Redesigning a minibinder against CysO-cysteine peptidase

The target was CysO-cysteine peptidase from Pseudomonadota, possibly represented here by a single domain.

Target sequence: MALRITRAALEQIQRQAAREHPLEACGVIAAPCAETLASRVIPMRNQAASEIWFSFDPREQLKVWNELDERDEECRVLYHSHTASEAWPSREDIAHAQDPDVHYLILSTWPEARHRARSFRIVEGRVFEEQLSIQE

Starting binder sequence: PEPVEARRDRRIRRAARSIVAILEQLLEQGNEEEALEILEQLKHNRRRLDAILDEFRETKNPALRELLREFERRFRERR

The predicted pose of the binder on its target:
């Protein structure tokens, strides 16, 4: 299945990743439960401060989940950036993936990366790449 | 094709599992008061609270069960 996001959302998370380099940026892209297009970016603090994985502050995560519920939205995308590797899930990303229905959107700010953004599903430790469809 | 209501229910249950995981992390850190405060903030939304309580019933974690008992004790005392 493809992940559909707006150009504006992609550019916003890419700007965030560039600003926070060399630390991994992370956050959520929310979408209304009834819609396929995801457009509302919620940047989040990477509590791990790591180059190889990310974690959210529990209080921030709760505030975000509460906001999603109030807006009848869902966490469509969990995104984060790699600063020294390709846009592919690390061993740690795979080990910590808990939701098979979420789209894991990985950015790379590594100068040598061949791809800047790629989307995945991670199901029981298996990685399935998806088409990333950008809506103008 | 899955009905819209079933998809919404799955979303709510998944969100409840995430909240329960947050509560477990706080309890492991010794932050029982913060965990109770989070439950207090959630009680105004019955659908969400009910999903969390259902998730508590499915977990066997003793710390979560004690947290629930303390939350219910405080909730009852305010009434």

The site on the target included a helical stretch bearing P58, R59, Q61, L62, W65, N66 and D69, the strand residues E74 and C75, and loop residues such as F56, Q98, D99 and D101. The binder was a helical miniprotein of 79 residues, which initially could not be placed on the target with confidence. All structures and outcomes described here were computed by a structure prediction model, without experimental testing.

Mutant 1. The replacements L26M, in binder helix 1, and R48P, in helix 3, were made in the starting design, where neither residue had assignable contacts. Predicted binding was about the same, and the placement remained uncertain. The starting design stayed the incumbent, the best design so far and the parent of the next mutant.

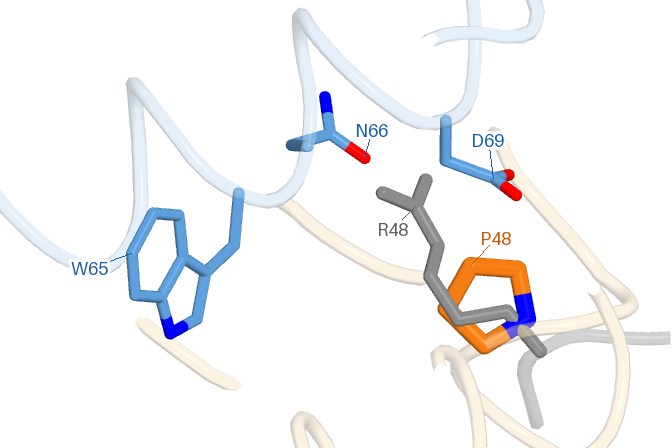
R48P near target W65, N66 and D69, with the old side chain gray, the new one orange and target residues blue. In every panel, a dashed line is a polar contact in that particular model; the discussion ignores those that don't recur across predictions.

Mutant 2. R48L exchanged a charged side chain, whose partners were unknown, for a hydrophobic one. The mutant was neither a better nor a poorer predicted binder, and no reliable binding geometry emerged.

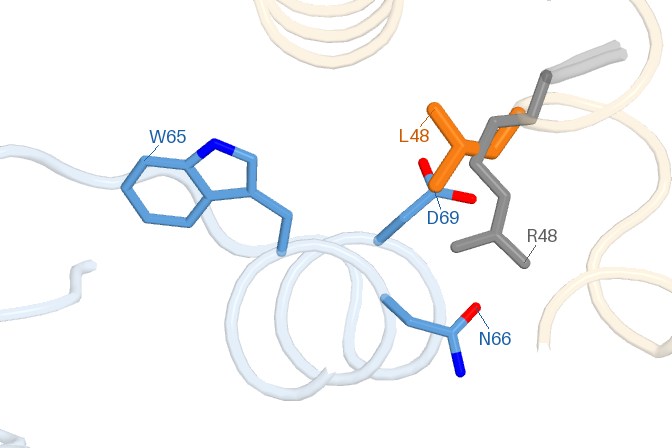
R48L with target W65, N66 and D69.

Mutant 3. I19M put a more flexible side chain in helix 1, while R48Q removed a charge from helix 3. Neither original residue had defined contacts. By the model, binding was about as likely as before, with the binder's position still unresolved.

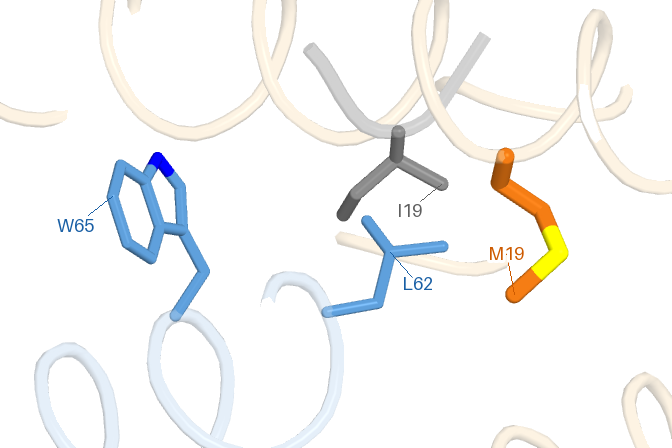
I19M with target L62 and W65.

Mutant 4. R14T and I38V shortened side chains in helices 1 and 2, again at positions without established partners. The pair left predicted binding essentially unchanged and produced no interface certain enough to interpret.

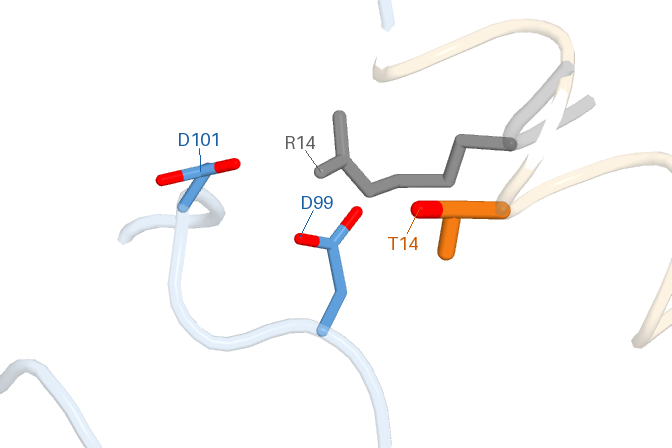
R14T with target D99 and D101.

Mutant 5. I22T made a position in helix 1 more polar, and Q41I made one in helix 2 hydrophobic. What the old residues touched was unknown. The mutant was predicted to bind much like the incumbent, and it too lacked a dependable placement.

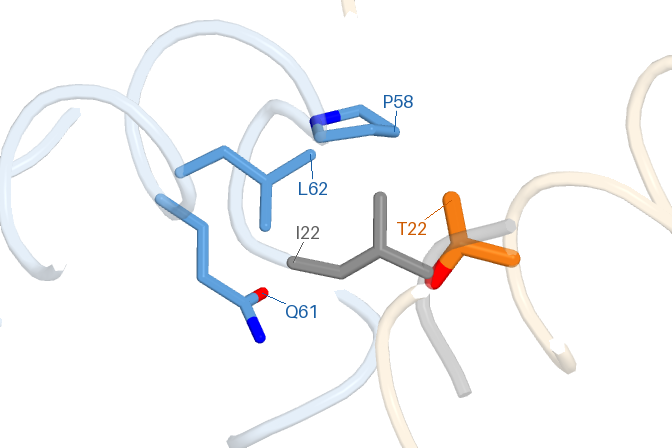
I22T with target P58, Q61 and L62.

Mutant 6. A21R put a long, positive side chain in place of a helix 1 alanine with no assignable contacts. This replacement was predicted to improve binding, and the mutant became the incumbent. The binder now had a defined position, with R21 hydrogen bonding to target Q98 and lying against it. Arginine probably supplied an anchor by reaching a polar loop residue to which alanine's methyl group could offer no hydrogen bond.

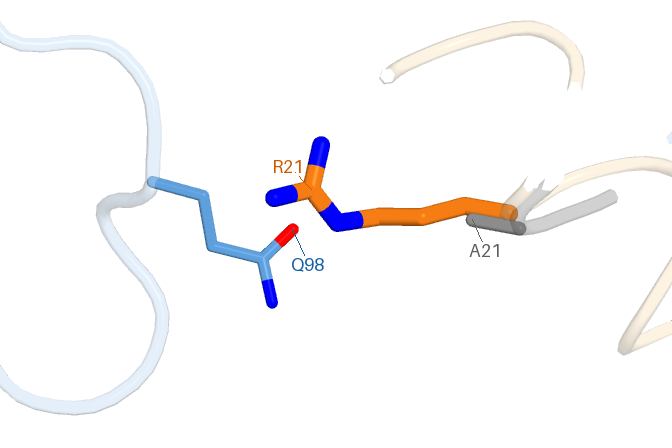
A21R with target Q98.

Mutant 7. S18R and I22V were made together in helix 1. S18 had touched and hydrogen bonded to target W65, while I22 had rested against target P58, Q61 and L62. The mutant was predicted to bind far better and became the incumbent, with A21R retained. R18 lay against target W65 and C75 and formed a salt bridge with target D99, while V22 kept target P58 and Q61. Binder I19 now met target W65, and binder Q25 hydrogen bonded to target Q61 and the backbone of target F56, although binder R11 lost salt bridges to target D69 and D72. Arginine plausibly suited a surface with both aromatic and acidic groups, and the smaller valine may have let the helix settle, but their contributions could not be separated.

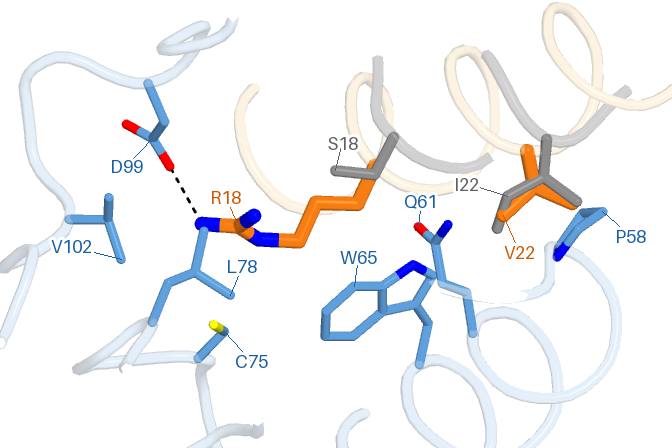
I22V and S18R with target P58, Q61, W65, C75, L78, D99 and V102.

Mutant 8. I19A cut back to a methyl group the side chain that had packed against target W65. The result was a far poorer predicted binder, which could no longer be positioned reliably. Hydrophobic bulk against the tryptophan ring appeared important for holding helix 1 in place.

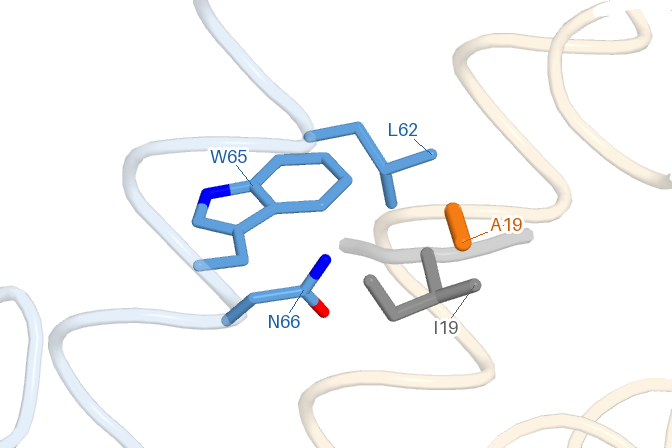
I19A with target L62, W65 and N66.

Mutant 9. A15T enlarged a helix 1 residue that had made no consistent target contact. The mutant was predicted to bind worse. T15 only grazed target D69. Binder R7 met target C33 and binder R11 paired with target D69 and D72, but binder I19 left target W65, and the salt bridges from binder R14 to target D99 and binder R47 to target D69 disappeared. The branched threonine may have nudged the helix into a less favorable position.

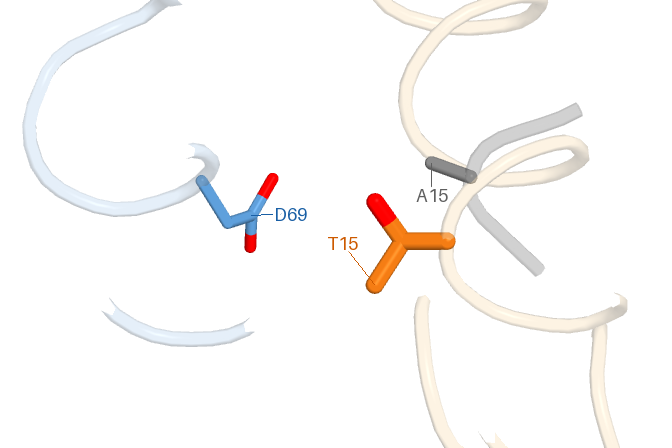
A15T with target D69.

Mutant 10. I19A was combined with R48L. I19 had touched target W65, while R48 had hydrogen bonded to target N66 and lain against target D69 in a salt bridge. By the model, this mutant was far less likely to bind, and its placement became uncertain. Since I19A alone had done as much, the effect of R48L could not be judged here.

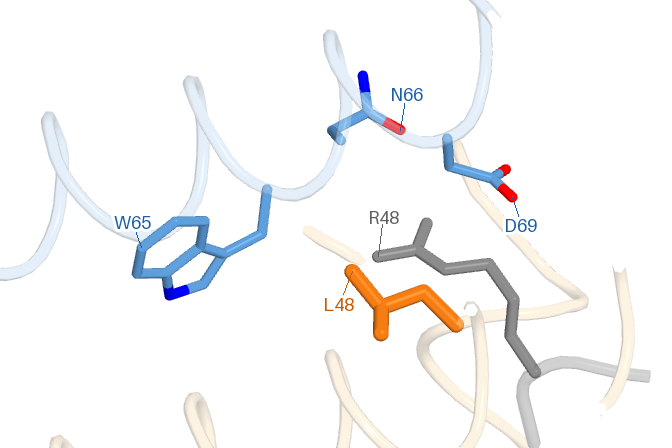
R48L with target W65, N66 and D69.

Mutant 11. I12T introduced a hydroxyl group at a helix 1 position with no persistent target partner. Predicted binding hardly changed, and the incumbent stood. Threonine also stayed clear of the target, which probably explained the tolerance.

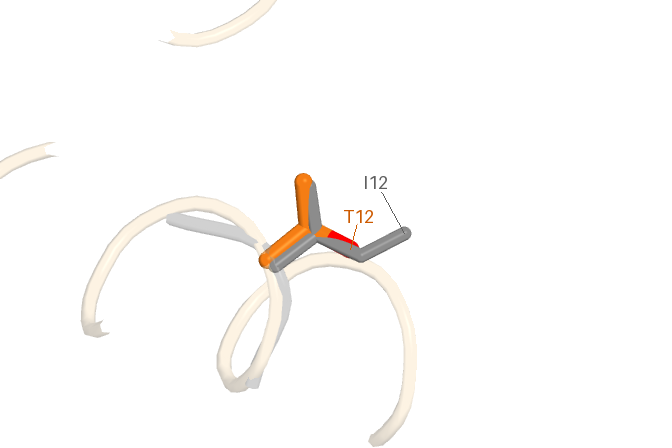
I12T, with no target residue close enough to draw.

Mutant 12. R10H and R11E replaced adjacent arginines, the first salt bridged to target D101 and the second resting on target C33. The mutant was predicted to bind about as well as the incumbent and was not adopted. H10 hydrogen bonded to target D101, and E11 still touched target C33, despite lying near the like charge of target E74. This end of the interface seemed to accept substitute contacts.

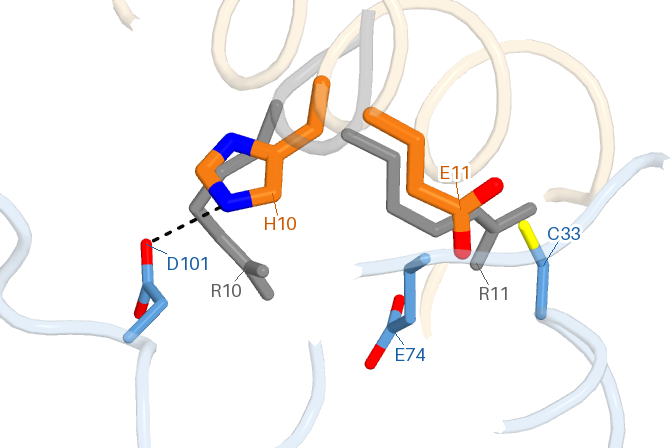
R11E and R10H with target C33, E74 and D101.

Mutant 13. A6R was paired with I12T, at helix 1 positions that had not steadily engaged the target. There was little predicted effect on binding, so the incumbent remained. Neither new residue found a partner, suggesting that added positive charge offered little when out of reach of the target's acidic groups.

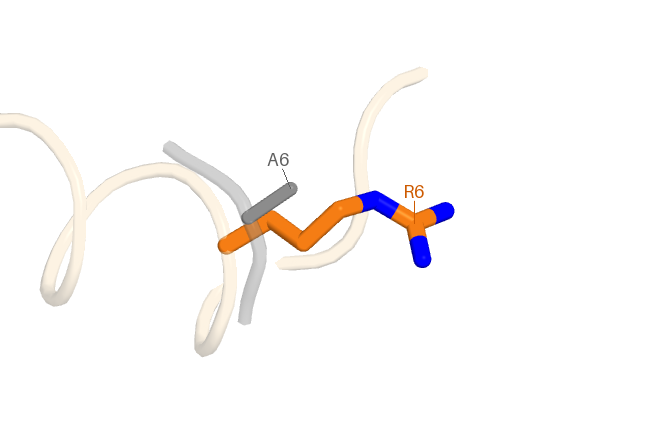
A6R, with no target residue close enough to draw.

Mutant 14. K60G removed the side chain of a binder loop residue that had no regular contact with the target. The replacement was predicted to impair binding severely. Glycine made no steady contact either, so the interface did not explain the result. A more flexible loop might have disturbed the binder's own fold.

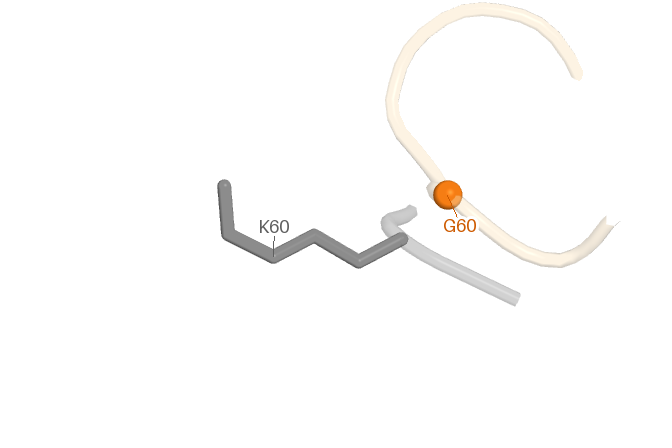
K60G, with no target residue close enough to draw.

Mutant 15. R7V and A15T placed branched side chains at two helix 1 positions without stable target contacts. The mutant was a much poorer predicted binder. Neither new residue engaged the target. Binder R11 paired with target D69 and D72, while binder R18, I19 and R47 lost their contacts with target C75, W65 and D69, respectively. The shift resembled that with A15T alone, and the larger penalty suggested an added cost from R7V, perhaps because valine, like threonine, is a weak helix former.

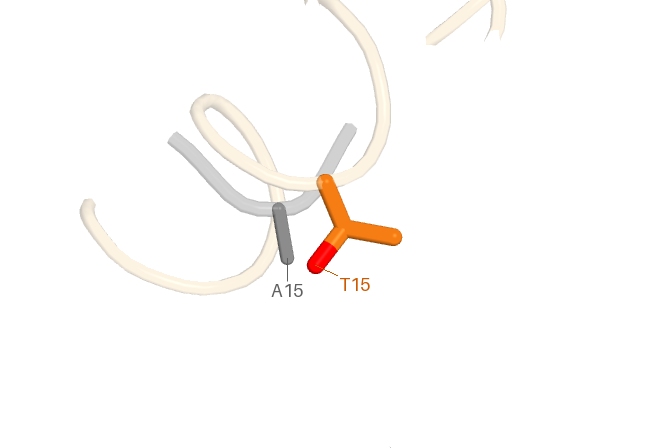
A15T, with no target residue close enough to draw.

Mutant 16. R48L alone replaced the arginine that had hydrogen bonded to target N66 and formed a salt bridge with target D69. The mutant was predicted to bind far worse. Leucine still touched target D69 but could make neither polar bond. Binder R47 also lost its bridge to target D69, and binder Q25 its bond to the target F56 backbone. New contacts from binder R7 to target A34 and binder R11 to target D69 and D72 did not compensate. The same replacement had been neutral in mutant 2, presumably because there was then no settled interface to lose.

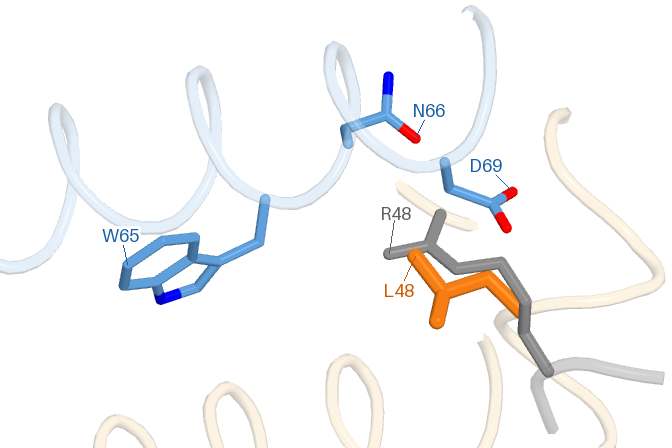
R48L with target W65, N66 and D69.

Mutant 17. V22I restored isoleucine where valine had touched target P58 and Q61, and N31R replaced a loop residue that had just brushed target R59. By the model, binding became much less likely. I22 additionally reached target L62, and R31 formed a salt bridge with target D57 but sat near the positive target R59. Binder R11 gained a bridge to target D72, while binder R18, I19 and Q25 lost contacts with target C75, W65 and F56, respectively. Extra bulk at position 22, charge repulsion at 31, or both could have been responsible.

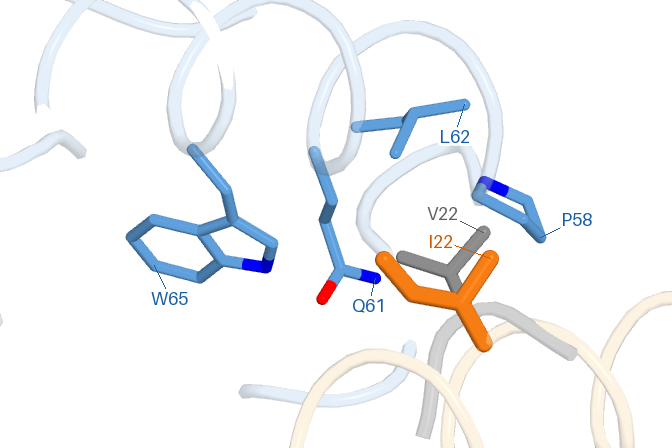
V22I with target P58, Q61, L62 and W65.

The best design overall was mutant 7, carrying S18R, A21R and I22V. It was predicted to bind far better than the starting design, with a confidently modelled interface.

Final binder sequence: PEPVEARRDRRIRRAARRIVRVLEQLLEQGNEEEALEILEQLKHNRRRLDAILDEFRETKNPALRELLREFERRFRERR

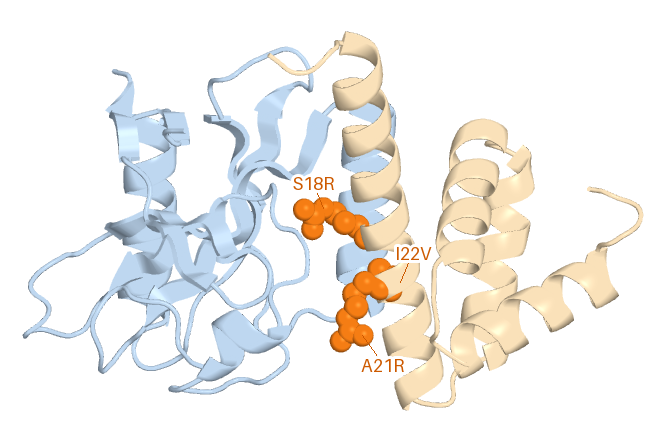
The final complex, with the target pale blue, the binder pale orange and side chains that differ from the start as orange spheres.

The predictions favored a binder whose first helix presented arginines to the target's acidic and polar residues: R14 to target E74 and D99, R18 to target D99, and R21 to target Q98. Beside them, hydrophobic side chains covered the target helix, with binder I19 on target W65, binder V22 and L26 on target P58, and binder I38 on target L62. Polar links completed the interface, notably binder R48 to target N66 and D69. Binder Q25 and E34 bonded to target Q61 and R59, and binder N45 and R47 to target D69, though none of these was varied.

The model tolerated the replacements tried at binder positions 6, 10, 11 and 12. It disfavored alanine at 19, threonine at 15, leucine at 48, glycine at 60, and isoleucine at 22 combined with arginine at 31. New salt bridges from binder R11 did not make up for losing the packing on target W65 or the helix 3 bonds to target D69.